The target is an SH3 domain-containing protein from Clostridiaceae.

Target sequence: MKYRVVFPHIANEINFLDLKKGDRVVKGEEFIGNPVWKNWVYCISEGTLREGWIPKQLLADLGEEYYLTEDYTSKELDCSKGDILIPMNEMNGWAFCVNPEKQTRGWVPLAKLELMI

Starting binder sequence: MKLTSEEPIEILRNNLGYPEPILLKDGDDEIDVRVAKEDGKKYVLVIYNSDVSEEEALEILKKNFPEIDFSKIPFVFQKVEN

Folding the sequences together gives this model.
């Protein structure tokens, strides 16, 4: 299965989360009061103070704190229109993709991707 | 996160739904709009391609969020080629 990029994606942050199973995070200010983002939690990594969105499916709730149920990065993938990507995982409107030509990887919004048959 | 009566850029950030979806549309035209931050200062990054002009990109944004006062928002417009 491959995707073609139909709208460019520019990665928003150079400071992304890079977390391991069992790592702890706390809720960030961006999370509180925004119901439209119910499938994502904005978190701060305790060890690094880096912040970002984490899929709710990857978190176990400890009240004010969460921990990762598996390894996770929030890294996004810079893409140009026409790039061919190989998806490794899809969550909540995003796909974690590999660009085999550039040997890069990261999250890309599904809205910017077209399935190749 | 704050939902009301905040600075216009914060109201916009709350409405953009960063995790999904990221593209804003007006008919066949599309733009990518995000709140970005450099050196502690927030701005709105508007990414558009050769199918639209910068003026058209701003109008798409305004049509999607007519209640926001965009005159108080710092913008960076970035054209990308197809």
């Amino acid at each position: 299965m491959k995707y073609r990029v139909v709208f460019p994606h520019i990665a928003n942050e150079i400071n992304f989360l890079d977390l391991k199973k069992g790592d702890r995070v706390v809720k960030g200010e961006e999370f509180i009061g925004n119901p439209v983002w119910k499938n994502w939690v904005y978190c701060i990594s305790e060890g690094t103070l880096r912040e970002g969105w984490i899929p709710k499916q990857l978190l176990a709730d400890l009240g004010e704190e969460y921990y990762l149920t598996e390894d996770y990065t929030s890294k996004e993938l810079d893409c140009s229109k026409g790039d061919i990507l190989i998806p490794m995982n899809e969550m909540n409107g995003w796909a974690f993709c590999v660009n085999p030509e550039k040997q890069t990887r990261g999250w890309v919004p599904l809205a910017k991707l077209e399935l190749m048959i | 996160m704050k939902l009301t009566s905040e600075e216009p850029i914060e109201i916009l950030r709350n409405n953009l739904g960063y995790p999904e979806p990221i593209l804003l549309k007006d008919g066949d035209d599309e733009i990518d709009v995000r709140v970005a931050k450099e050196d502690g200062k927030k701005y709105v990054l508007v990414i558009y391609n050769s199918d639209v002009s910068e003026e058209e990109a701003l109008e798409i944004l305004k049509k999607n969020f007519p209640e926001i006062d965009f005159s108080k928002i710092p913008f960076v417009f970035q054209k990308v080629e197809n």

All structures and outcomes here are computed predictions, not measurements, and real binding may differ.

## Round 1: Position 49

What does N49E do in the starting binder's third strand?

Result: The variant comes out ahead in the prediction and becomes the incumbent. Asn49 has no steady partner, whereas Glu49 lies against target Phe7 and Pro8 and forms a salt bridge with target Lys81. Its extra length and negative charge probably both help.

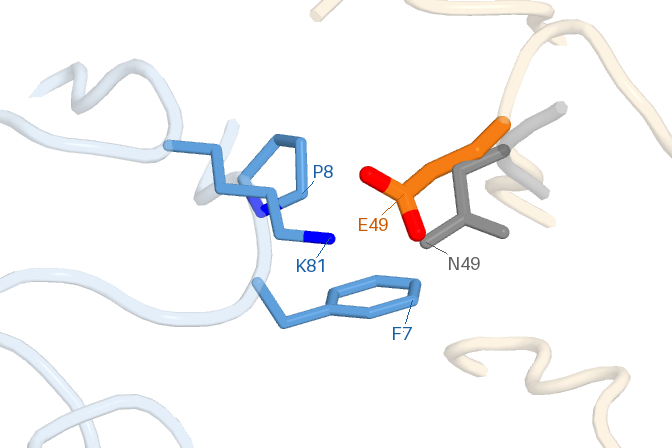
N49E beside target Phe7, Pro8 and Lys81, with the old side chain gray, the new one orange and target residues blue. Throughout, dashed lines are the polar contacts of just the one model drawn; the text counts only contacts that most of the models share.

## Round 2: Position 32

How does D32E, a longer acid in the second strand, fare?

Result: It is inferior by the score. Glu32 keeps the contact with target Phe7 and the salt bridge to target Lys112, but no longer nestles against that lysine. The shorter aspartate seems to fit the spacing better.

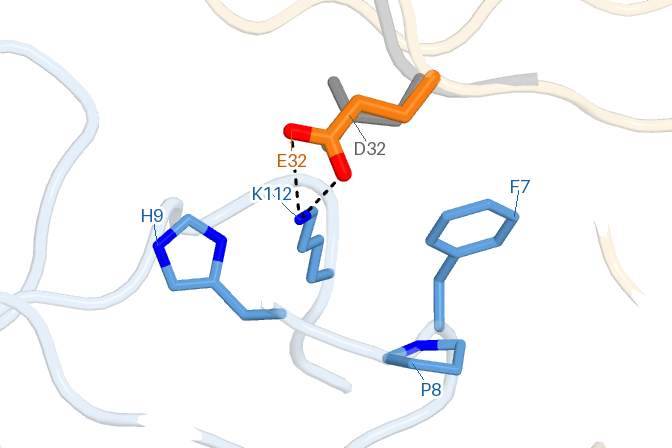
D32E with target Phe7 and Lys112.

## Round 3: Positions 37 and 47

What follows from K37I + I47M, in the second and third strands?

Result: The pair comes out behind in the prediction. Position 37 has no steady target contact either way, and Met47 meets target Ile10 as Ile47 does. The contacts do not explain the drop.

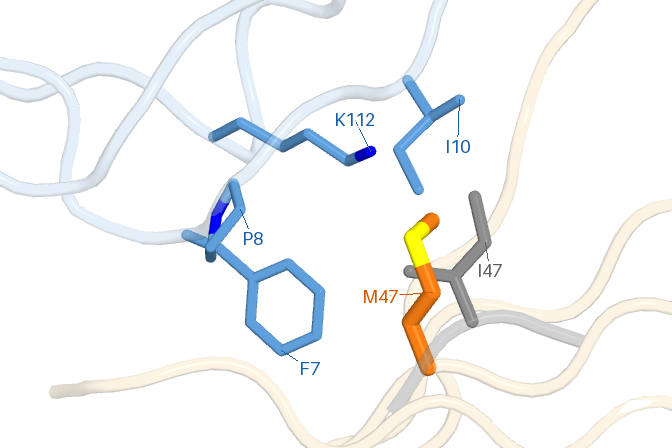
I47M with target Phe7, Pro8 and Ile10.

## Round 4: Positions 23 and 42

What happens when L23V + K42A shortens two strand side chains?

Result: The variant is far inferior by the score. Leu23 touches target Phe7, Ala111 and Lys112, while Lys42 has no steady partner. The mutant cannot be placed reliably on the target. Valine may fill that patch poorly, though neither mutation is tested alone.

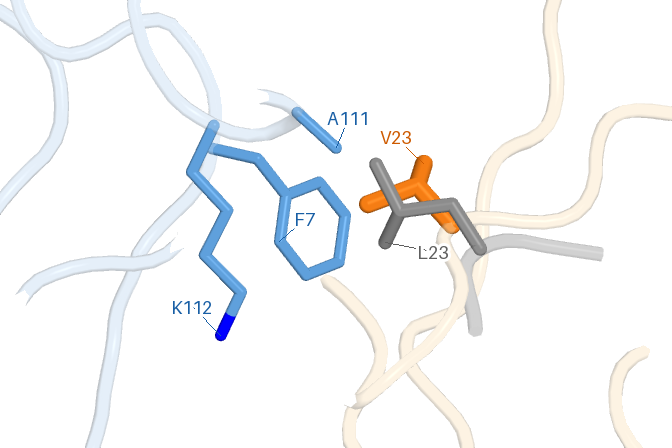
L23V with target Phe7, Ala111 and Lys112.

## Round 5: Positions 13 and 21

How does R13F + P21M, in the first helix and first strand, compare?

Result: It is about level with the incumbent, which stays. Phe13 keeps the arginine's contact with target Phe31 and adds target Trp37. Met21, like the proline, meets target Trp94 and Pro109. The binder shifts, its Glu20 gaining a hydrogen bond to target Trp53 as its Tyr18 leaves that ring, so gains and losses may cancel.

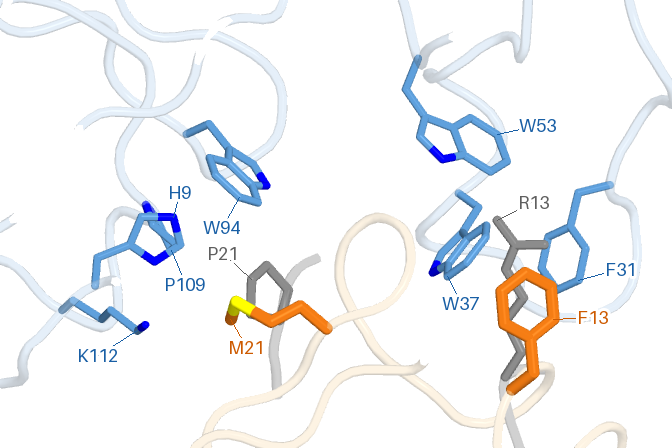
R13F + P21M with target Phe31, Trp37, Trp94 and Pro109.

## Round 6: Position 1

What does M1I do at the binder's N-terminus?

Result: The score is essentially unchanged, and the mutation is not kept. Neither side chain holds steadily to the target. Binder Arg13 and Lys42 pick up contacts with target Glu30, without evident benefit.

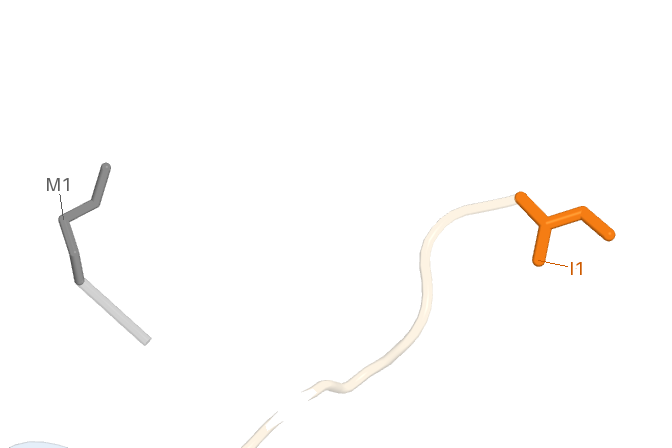
M1I, with the old binder laid onto the new pose and no target residue near enough to draw.

## Round 7: Position 49

What if E49I swaps the acid for a branched hydrophobic side chain?

Result: The variant falls behind in the prediction. Ile49 loses the glutamate's contacts with target Phe7, Pro8 and Lys81. Binder Ile47 and Gln78 also leave target Ile10, though binder Tyr48 reaches it. As in round 1, reach and charge appear to matter here.

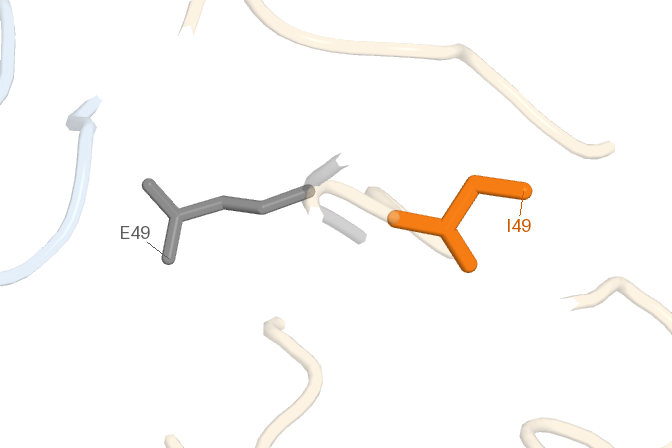
E49I, with the old binder overlaid on the new pose and no target residue close enough to show.

## Round 8: Position 82

How does N82D fare at the binder's C-terminus?

Result: It roughly ties with the incumbent and is set aside. Asn82 only grazes target Lys81, and Asp82 forms no lasting contact despite its complementary charge, perhaps because the chain end is mobile.

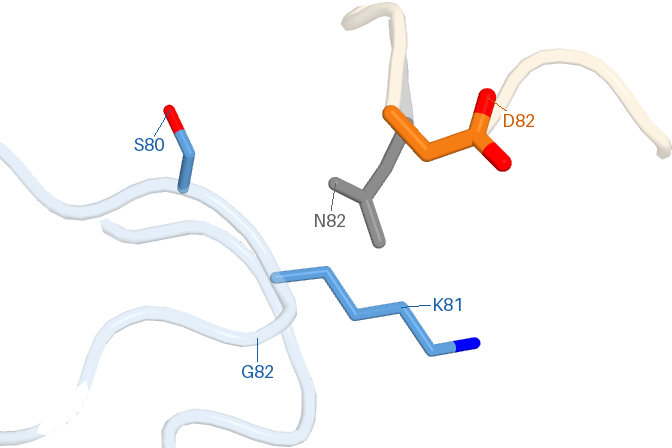
N82D with target Ser80, Lys81 and Gly82.

## Round 9: Positions 13 and 23

What comes of R13M + L23F?

Result: The pair is inferior by the score. Met13 still meets target Phe31, and Phe23 keeps the leucine's partners, but the binder shifts. Its Pro19 loses target Trp40, its Glu30 loses target Phe7, and its Asp32 no longer rests against target Lys112. The bulkier ring may be responsible, though it is not tested alone.

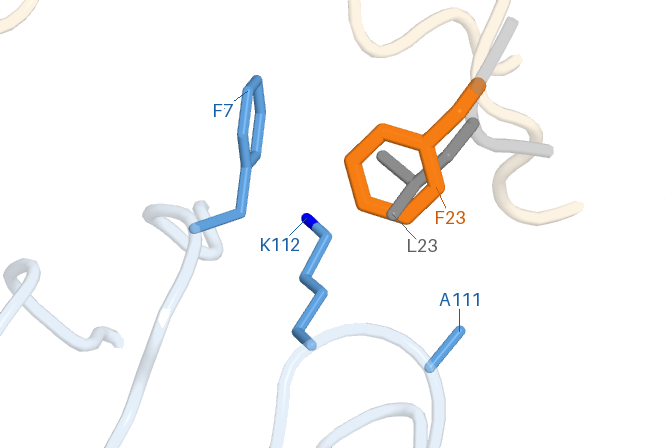
L23F with target Phe7, Ala111 and Lys112.

## Round 10: Position 23

What does L23W do by itself?

Result: It comes out far behind in the prediction. With leucine gone from target Phe7, Ala111 and Lys112, no reliable binding arrangement emerges. Tryptophan is probably too large for this site.

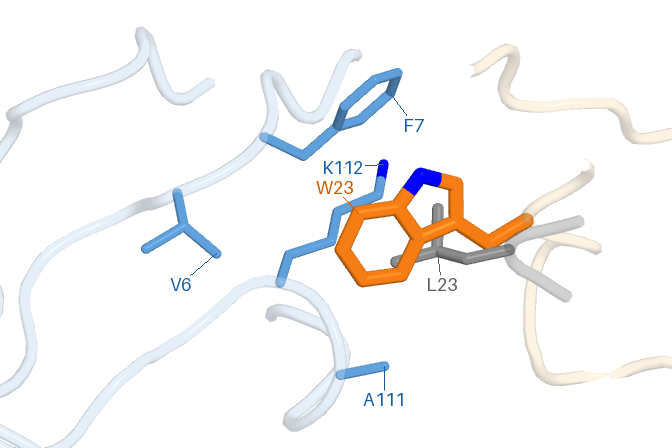
L23W with target Val6, Phe7, Ala111 and Lys112.

## Round 11: Position 30

How does the binder's second strand respond to E30P?

Result: The prediction is about even, so the incumbent stands. Pro30 leans on target Phe7 as the glutamate does, suggesting that this contact needs no charge.

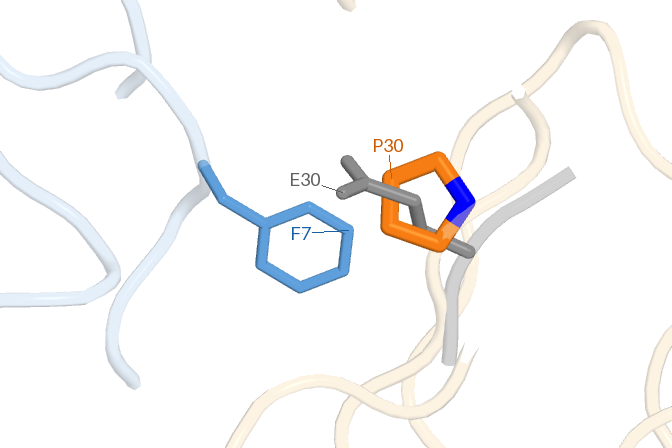
E30P with target Phe7.

## Round 12: Positions 18 and 21

What happens with Y18G + P21E, in a loop and the strand after it?

Result: The pair is superior by the score and is carried forward. Tyr18's contact with target Trp53 gives way to a backbone hydrogen bond from Gly18 to target Trp94. Glu21 only brushes the proline's partners, target Trp94 and Pro109, along with target Lys112. Binder Leu16, Pro19 and Glu20 gain contacts with target Trp37, Trp94 and Trp53, respectively. Glycine may let the loop settle among these tryptophans, but the credit cannot be divided.

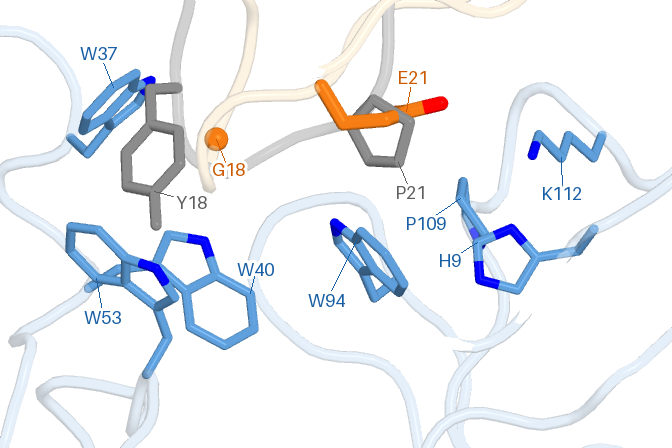
Y18G + P21E with target Trp37, Trp53, Trp94, Pro109 and Lys112.

## Round 13: Position 42

What is the effect of K42L in the third strand?

Result: It comes out ahead in the prediction and joins the incumbent. Neither residue steadily touches the target, and the backbone hydrogen bonds from binder Leu16 and Gly18 disappear. The contacts leave this gain unexplained.

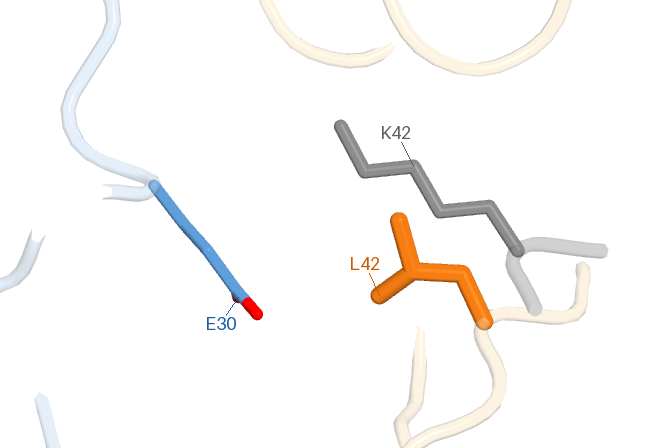
K42L with target Glu30.

## Round 14: Positions 18 and 48

How does G18Y + Y48W, adding aromatic bulk, compare?

Result: It is far inferior by the score. Tyr18 presses against target Trp37, Trp40 and Trp53, which Gly18 only skims, while position 48 stays at the fringe of target Phe7. Either mutation could be responsible, but more contact evidently does not ensure a better outcome.

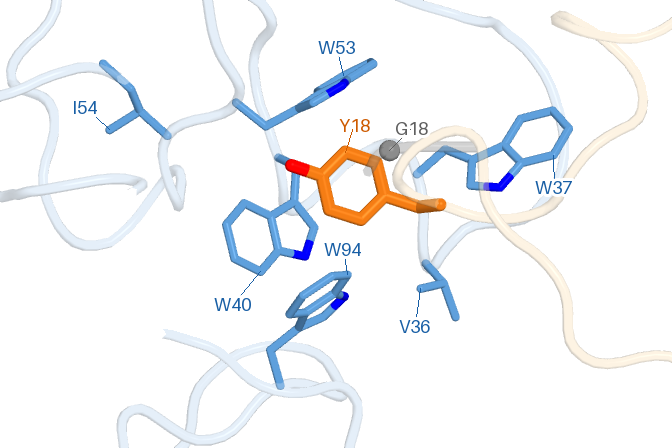
G18Y with target Trp37, Trp40, Trp53 and Trp94.

## Round 15: Positions 23 and 82

What about the chemically conservative pair L23I + N82Q?

Result: It lands far behind in the prediction. Ile23 keeps target Phe7 and Ala111 and adds target Lys112, while Gln82 loses a faint contact with target Lys81. Since position 82 tolerates aspartate, isoleucine's branching near the backbone is the likelier cause, though unproven.

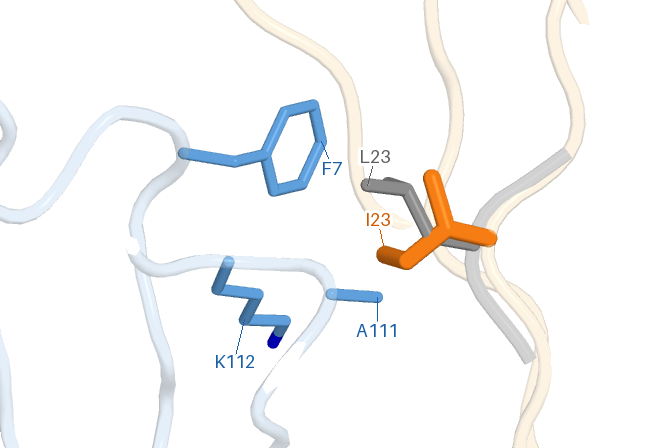
L23I with target Phe7, Ala111 and Lys112.

## Round 16: Position 17

What does G17L do in the binder's loop?

Result: By the score, it is far inferior. Gly17 lightly touches target Trp37, whereas Leu17 makes a backbone hydrogen bond to it, and the bonds lost in round 13 return. These gains do not explain the fall, but the loop may need a backbone shape that glycine adopts more easily.

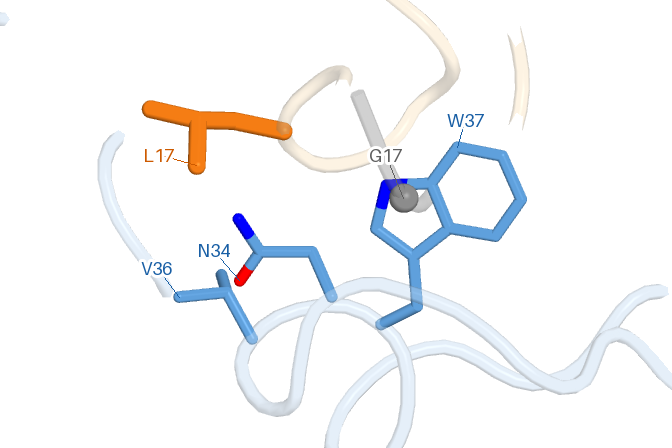
G17L with target Asn34, Val36 and Trp37, the old binder laid onto the new pose.

## The final design

The best design carries Y18G + P21E + K42L + N49E. It comes out far ahead of the start in the prediction, with a confidently modelled interface.

Final binder sequence: MKLTSEEPIEILRNNLGGPEEILLKDGDDEIDVRVAKEDGKLYVLVIYESDVSEEEALEILKKNFPEIDFSKIPFVFQKVEN

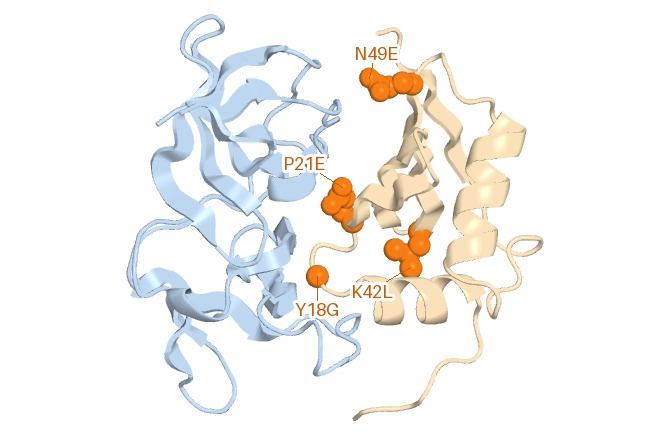
The final complex, with the target pale blue, the binder pale orange and side chains that differ from the start as orange spheres.

## What this target wants

The predictions favor closely fitted nonpolar contacts around target Phe7, Pro8, Ile10 and Ala111, supplied by binder Leu23, Ile47 and Val80, with help from Gln78 and either glutamate or proline at position 30. Leucine is the safest choice at 23: every variant replacing it falls behind, although only tryptophan is tested alone.

They also favor acids of suitable length beside this patch, with binder Asp32 facing target Lys112 and binder Glu49 facing target Lys81. In the final model, binder Arg13, Glu21, Arg34 and Lys37 add salt bridges to target Glu30, Lys112, Glu76 and Glu51, respectively.

At target Trp40, Trp53 and Trp94, the favored binder loop presents Pro19 after glycines at 17 and 18. Binder Leu42 is preferred to lysine, for reasons the interface does not reveal. The predictions argue against adding bulk at binder positions 17 and 23, and possibly 18, against lengthening Asp32, and against trading Glu49 for a shorter, uncharged residue.